Designing a minibinder for the protease Prp

The target is the ribosomal processing cysteine protease Prp from Negativicoccus succinicivorans: MILVETQVTDGFCTGFSVNGHADYAEHGSDIVCAAVSAVTLTTAGGLKEVAKFRGHYETQSGMLTVQLTDAPDARSQLLIETMLNGLRQIQAQYPERLTIRERRR

The starting design is a minibinder of 90 residues: MSESDREEILSIARQIQAMGIDDDPEKFFELLEELREKLEENAEGDADAEFGYELFSFAMRKAEELRDDPYVAFLVNKLAVAAIFALISS

In silico complex, binder last:
Amino acid sequence: MILVETQVTDGFCTGFSVNGHADYAEHGSDIVCAAVSAVTLTTAGGLKEVAKFRGHYETQSGMLTVQLTDAPDARSQLLIETMLNGLRQIQAQYPERLTIRERRR
Amino acid sequence: MSESDREEILSIARQIQAMGIDDDPEKFFELLEELREKLEENAEGDADAEFGYELFSFAMRKAEELRDDPYVAFLVNKLAVAAIFALISS
């Protein structure tokens, strides 16, 4: 089971985390983990390296954490919403493998 | 950027977004290259085209790193194109 959580403050997503069996280590052993990892890591890279959003970006085996410290803007929200749409498509095919949850403040 | 270039970028992106993993891979890569060229041509005069070009370039590098799993590479490219479409159409 992979858990994706988004952090929402005042209607804007300020970060997200991915926990569970997102494992990059083995070819073809878990297509869902590979797909979720590809979508979420590409989004984190787009935020950090392309949009230049400052924040805490932590990656460990099976875990990704993104906490943005710059104010949300159209680009950060567009990237994160595009990620969520991709994750929802994965979840629709594999509902027992992926949970997407929102945390509001 | 010109209205004509904007419309062409959006048309290319829509064609890419309509393709599935089992569609013609030569057409898929041809459309990706056309999109790259149009974004590059407009990057110096348009902040959205510049951001789109940089995001596209990053995504293409990630997809190349993941080419051992064609489905995963395809998803990375589709994700970037979807983001570019939303960006340019806004």

The site is a largely nonpolar surface formed by target helices. The binder's third helix lies against the target's Thr42, Gly45, Glu49, Val50, Ala51, Arg75 and Leu79, while its fourth runs past the target's Ile31, Ala34, Ala35, Ala38, Val39, Thr42, Leu78 and Thr82. All structures and outcomes here are computed, and none comes from an experiment. Each variant is made from the running best, initially the starting design, and compared with it.

What happens on changing Leu87 to Ile in the binder's fourth helix? Predicted affinity falls, and the change is dropped. The leucine rests against the target's Leu78. Isoleucine is equally large and greasy but branches nearer the backbone, which may suit both the helix and this contact less well. The variant has no reliable modelled position to confirm that.

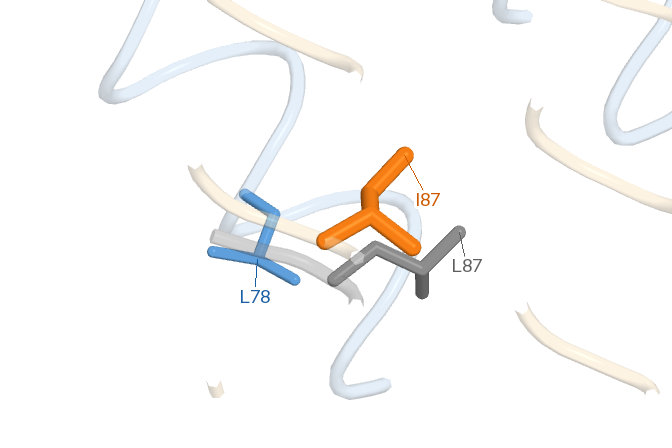
Leu87 to Ile is shown beside the target's Leu78, with the old side chain gray, the new one orange and the target blue. Each close-up shows one of several predicted models, with close polar atoms joined by dashes; a bond that most other predictions lack is treated as absent in the text.

How does Phe58 to Ser, in the binder's third helix, fare? It is expected to hurt greatly, so Phe58 stays. The ring covers the target's Thr42, Gly45, Glu49 and Val50, where glycine's lack of a side chain leaves room for a broad, flat partner. Serine cannot be placed with confidence, but is probably too small and polar to cover this patch.

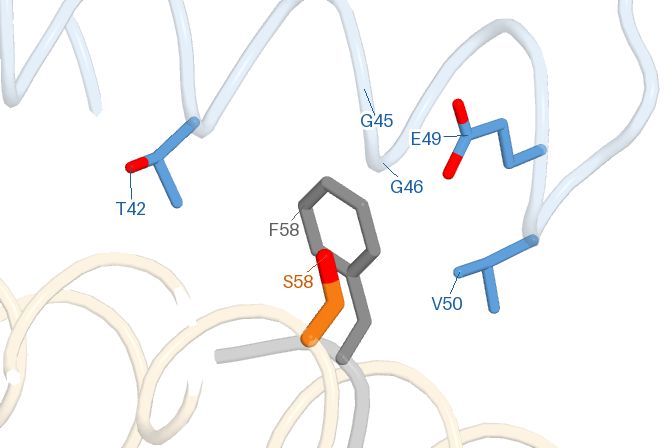
Phe58 to Ser is shown with the target's Thr42, Gly45, Gly46, Glu49 and Val50.

What if the binder combines Phe51 to Ile, in the third helix, with Leu87 to Tyr? Predicted affinity falls sharply, and neither is kept. Phe51 nestles against the target's Val50, Ala51 and Arg75. The variant removes that ring and adds a bulky one at the position facing the target's Leu78. Its new contacts are uncertain, and either change could be responsible.

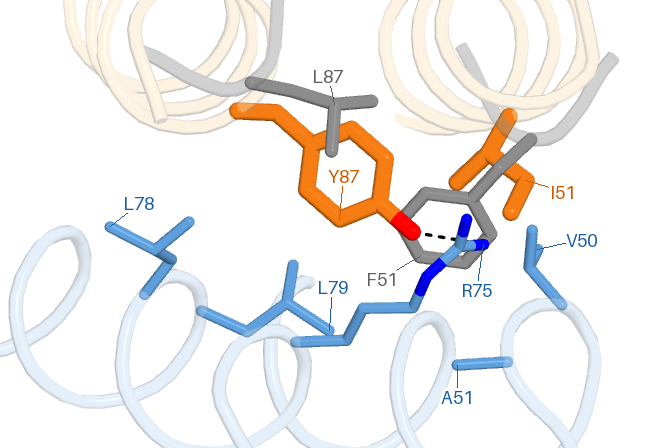
Phe51 to Ile and Leu87 to Tyr appear with the target's Val50, Ala51, Arg75, Leu78 and Leu79.

And Phe51 to Gln with Ala83 to Tyr, in the binder's fourth helix? This pair is expected to hurt badly and is set aside. Glutamine puts a polar amide in place of the nonpolar ring. Ala83 only grazes the target's Leu78, Leu79 and Thr82, yet the gap may be too narrow for tyrosine. Without a dependable structure, both explanations remain guesses.

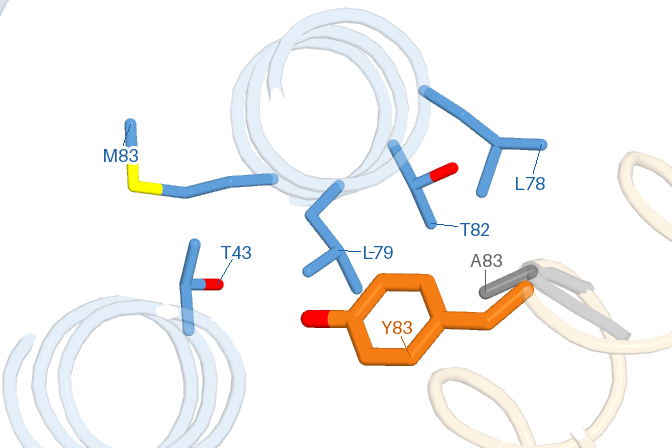
Ala83 to Tyr is overlaid on the earlier design's pose, near the target's Thr43, Leu78, Leu79, Thr82 and Met83.

What comes of pairing Phe51 to Ile with Leu79 to Met in the binder? Predicted affinity falls a long way, leaving the running best unchanged. The binder's Leu79, on the fourth helix, fits among the target's Val39, Thr42 and Thr82. Flexible methionine might sit less snugly, but its placement is unresolved and its effect cannot be separated from the loss of the ring.

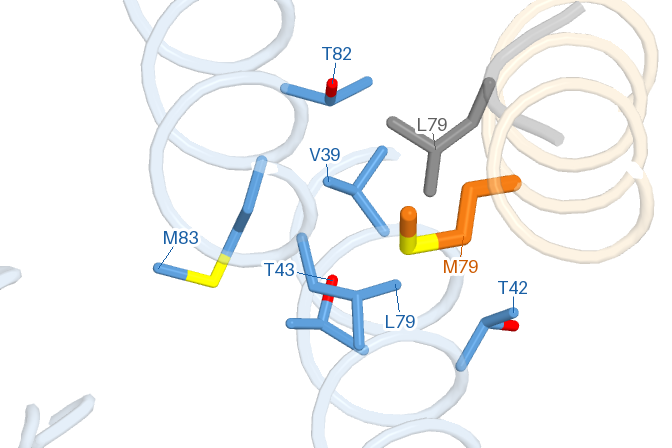
The binder's Leu79 to Met is drawn among the target's Val39, Thr42, Thr43, Leu79, Thr82 and Met83.

What does the binder's Phe51 to Ala do alone? It brings a large fall in predicted affinity and is discarded. No trustworthy bound arrangement emerges, but a methyl group is unlikely to span the target's Val50, Ala51 and Arg75 as the ring does. Changing this one position is enough for a heavy loss.

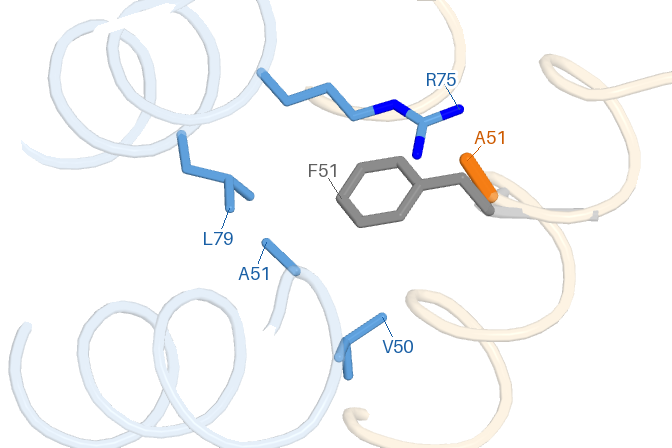
Phe51 to Ala is laid onto the earlier design's pose, beside the target's Val50, Ala51, Arg75 and Leu79.

How about Asp48 to Ser, in the binder's third helix? The change is expected to hurt, so Asp48 remains. Its negative carboxylate forms a salt bridge with the target's Arg75. Where serine would settle is unclear, but a neutral hydroxyl cannot supply that charge pairing, which probably explains the loss.

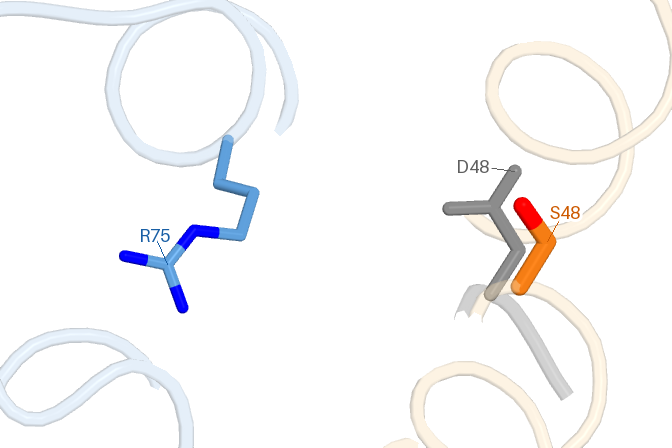
Asp48 to Ser is shown next to the target's Arg75.

What follows from Phe58 to Gln together with Ala86 to Trp, near the end of the binder's fourth helix? Predicted affinity falls steeply, and both are dropped. Glutamine gives up the aromatic face over the target's Gly45, while tryptophan adds great bulk where alanine already meets the target's Leu78. Lost packing, crowding or both could be at work, as the variant's position is uncertain.

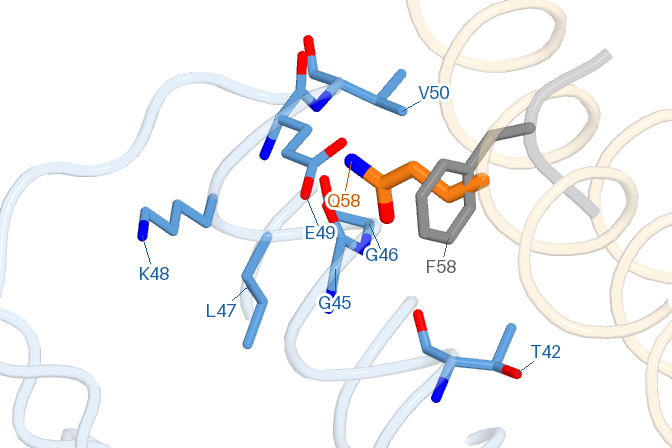
Phe58 to Gln is superimposed on the earlier design's pose, with the target's Thr42 and Gly45 through Val50.

How does the binder respond to Phe51 to Glu? This is expected to hurt severely and is not kept. Glutamate could in principle pair with the target's Arg75, but no convincing structure supports that. The old ring also touches the target's Val50 and Ala51, and burying a charge against those nonpolar residues is likely to be costly.

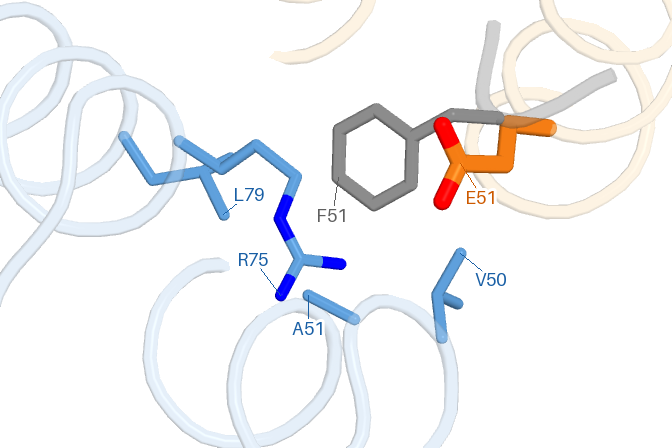
Phe51 to Glu appears with the target's Val50, Ala51, Arg75 and Leu79.

What about Phe51 to Leu at the same binder position? Predicted affinity again falls sharply, and the starting design remains the running best. Leucine's contacts cannot be assigned, but since it is also hydrophobic, greasiness alone seems insufficient. The ring's reach toward the target's Val50 and Ala51, or its flat face beside Arg75, may be what counts.

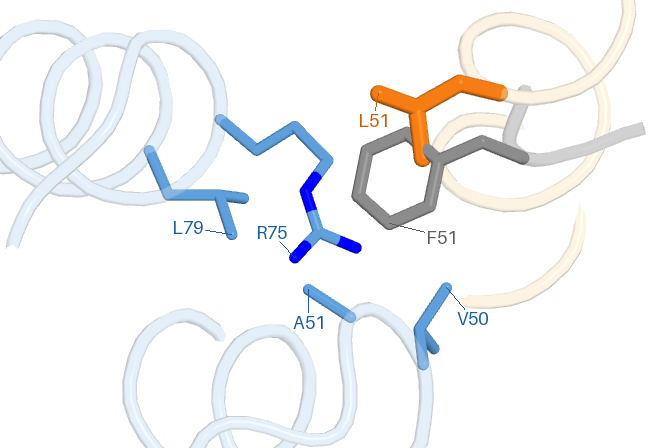
Phe51 to Leu is drawn against the target's Val50, Ala51, Arg75 and Leu79.

Where does Phe51 to Ile lead when joined by Leu75 to Ile, in the binder's fourth helix? The pair is expected to hurt greatly and is left behind. Leu75 normally meets the target's Ala35, and neither isoleucine can be located reliably. Losing Phe51 could account for the result, so this says little about position 75.

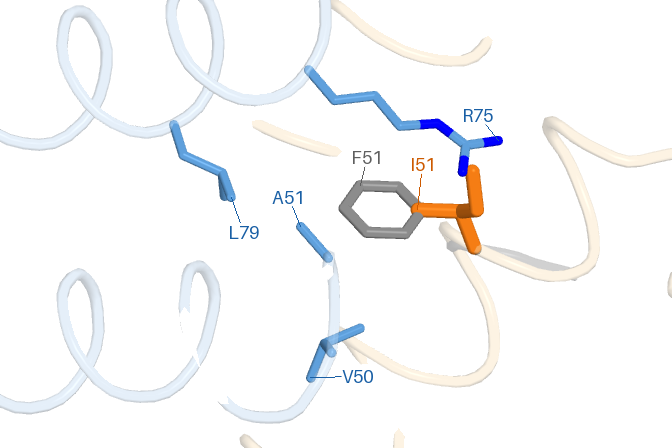
Phe51 to Ile is overlaid on the earlier design's pose, near the target's Val50, Ala51, Arg75 and Leu79.

What do Glu54 to Asp and Phe56 to Leu do together in the binder's third helix? Predicted affinity rises, and this variant becomes the running best. Residue 54 only brushes the target's Val50 before and after, and residue 56 has no consistent target contact in either form. Elsewhere, the binder's Ala83 now packs against the target's Thr82. The helices may settle differently, but the changed residues' own contacts do not explain the gain, and neither can be credited alone.

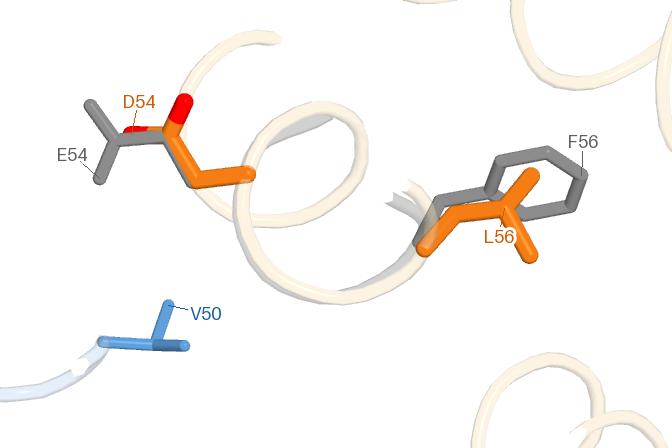
Glu54 to Asp and Phe56 to Leu are shown with the target's Val50.

How does Phe51 to Leu fare in this updated binder? Once more it is expected to hurt badly, and Phe51 is retained. The modelling offers no firm replacement for the ring's contacts with the target's Val50, Ala51 and Arg75. The nearby changes apparently leave the need for that ring intact.

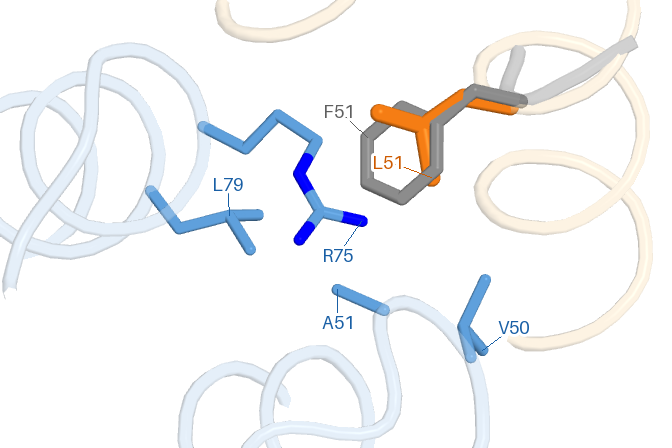
Phe51 to Leu appears beside the target's Val50, Ala51, Arg75 and Leu79.

What is the effect of Ala47 to Glu, early in the binder's third helix? It is expected to help and is carried forward. Both residues make a backbone hydrogen bond to the target's Arg75, so no new contact accounts for the gain. Extra negative charge near that arginine may be favorable, and acidic residues also tend to stabilize the start of a helix.

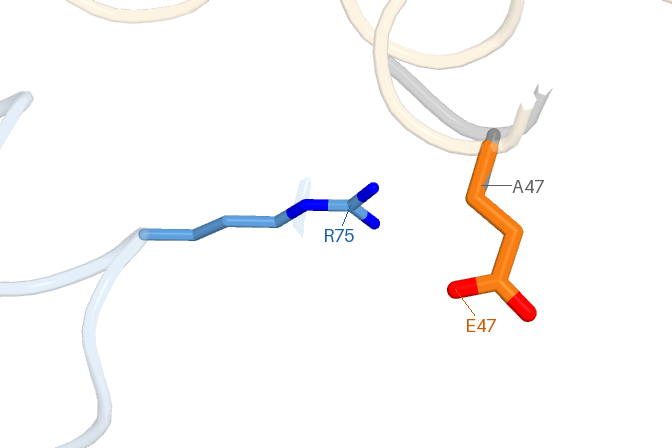
Ala47 to Glu is drawn with the target's Arg75.

What does the binder's Ala83 to Leu bring? Predicted affinity falls steeply, so alanine stays. In the running best, its methyl group already sits against the target's Thr82. Leucine's placement is unresolved, but a larger side chain could wedge the helices apart, a reading also compatible with the earlier variant carrying tyrosine here.

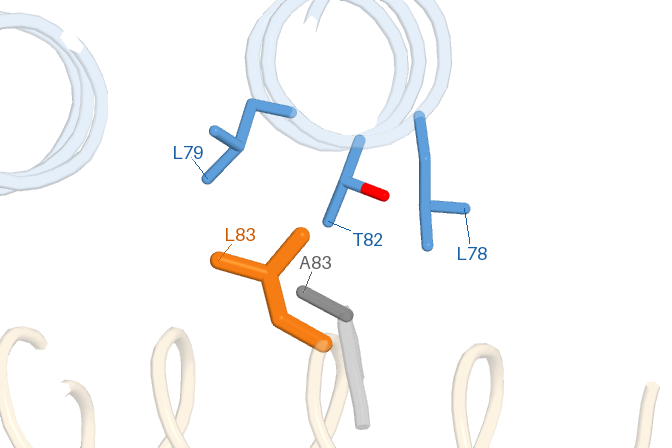
Ala83 to Leu is shown among the target's Leu78, Leu79 and Thr82.

And Ala59 to His, in the binder's third helix? Predicted affinity rises greatly, and the change joins the running best. Alanine makes no lasting contact, whereas histidine reaches the target's Thr42. Its partly polar ring plausibly suits threonine, which carries both a methyl and a hydroxyl. The binder's Phe58 also gains contact with the target's Gly46, while the binder's Leu75 and Leu79 lose the target's Ala38 and Thr42, respectively. The benefit may therefore involve a wider shift in packing.

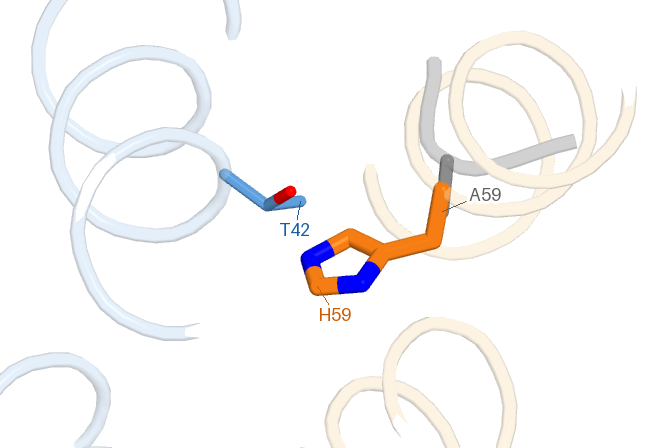
Ala59 to His appears next to the target's Thr42.

What happens with Val72 to Leu and Leu79 to Tyr in the binder's fourth helix? Together they are expected to hurt severely, and neither is adopted. Residue 72 touches the target's Ala34 either way. The binder's Leu79 meets the target's Val39 and Thr82, whereas tyrosine lies against Thr42, Thr43, Thr82 and Met83, with hydrogen bonds to Thr43 and the backbone of the target's Leu79. The Val39 contact disappears, however, and the binder's Val76 loses the target's Ala38. Tyrosine may gain its contacts by disturbing neighboring packing, though the change at 72 could also contribute.

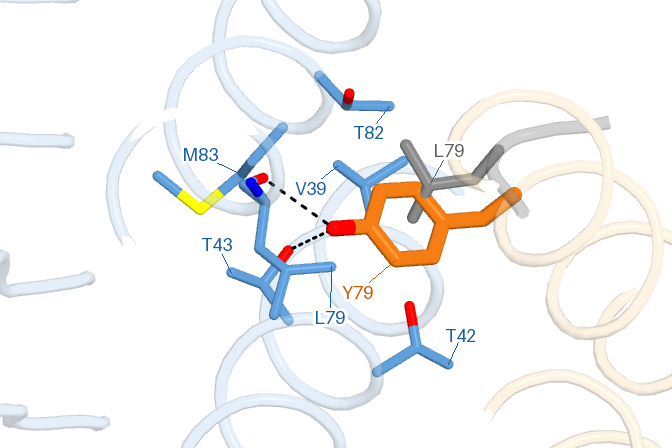
The binder's Leu79 to Tyr is shown with the target's Val39, Thr42, Thr43, Leu79, Thr82 and Met83.

The best design overall carries Ala47 to Glu, Glu54 to Asp, Phe56 to Leu and Ala59 to His. Its predicted affinity is far above the starting design's, and its interface is modelled with confidence.

Its sequence is: MSESDREEILSIARQIQAMGIDDDPEKFFELLEELREKLEENAEGDEDAEFGYDLLSFHMRKAEELRDDPYVAFLVNKLAVAAIFALISS

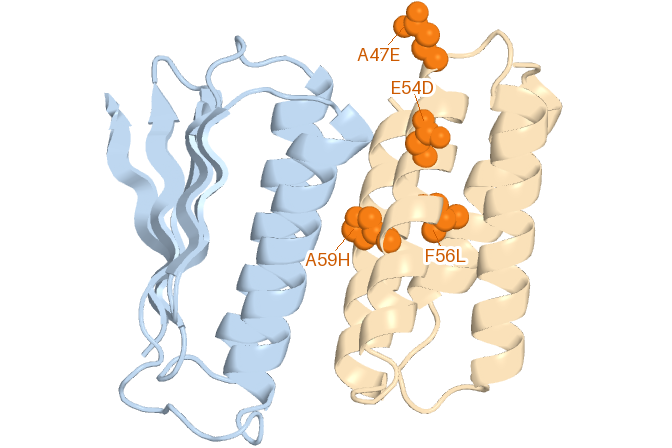
The whole final complex shows the target in pale blue and the binder in pale orange, with side chains that differ from the start as orange spheres.

What, then, does this target want from a binder? The predictions favor two aromatic anchors on the third helix: Phe51 against the target's Val50, Ala51, Arg75 and Leu79, and Phe58 over the target's Gly45, Gly46, Glu49 and Val50. Beside these, they favor histidine at binder position 59 to reach the target's Thr42, and acidic residues at 47 and 48 near the target's Arg75, with Asp48 making the salt bridge. The binder's Asp54 and Leu56 are supported only as a pair.

On the fourth helix, the predictions favor a closely fitting, mostly nonpolar face, with leucine at binder positions 79 and 87 and a small alanine at 83. The binder's Tyr71, Val72, Leu75 and Val76 extend that face, although none is varied alone. The changes to avoid are trading either anchor for a smaller or polar residue, removing the charge at 48, putting isoleucine at 87, and adding bulk where the fourth helix already meets the target.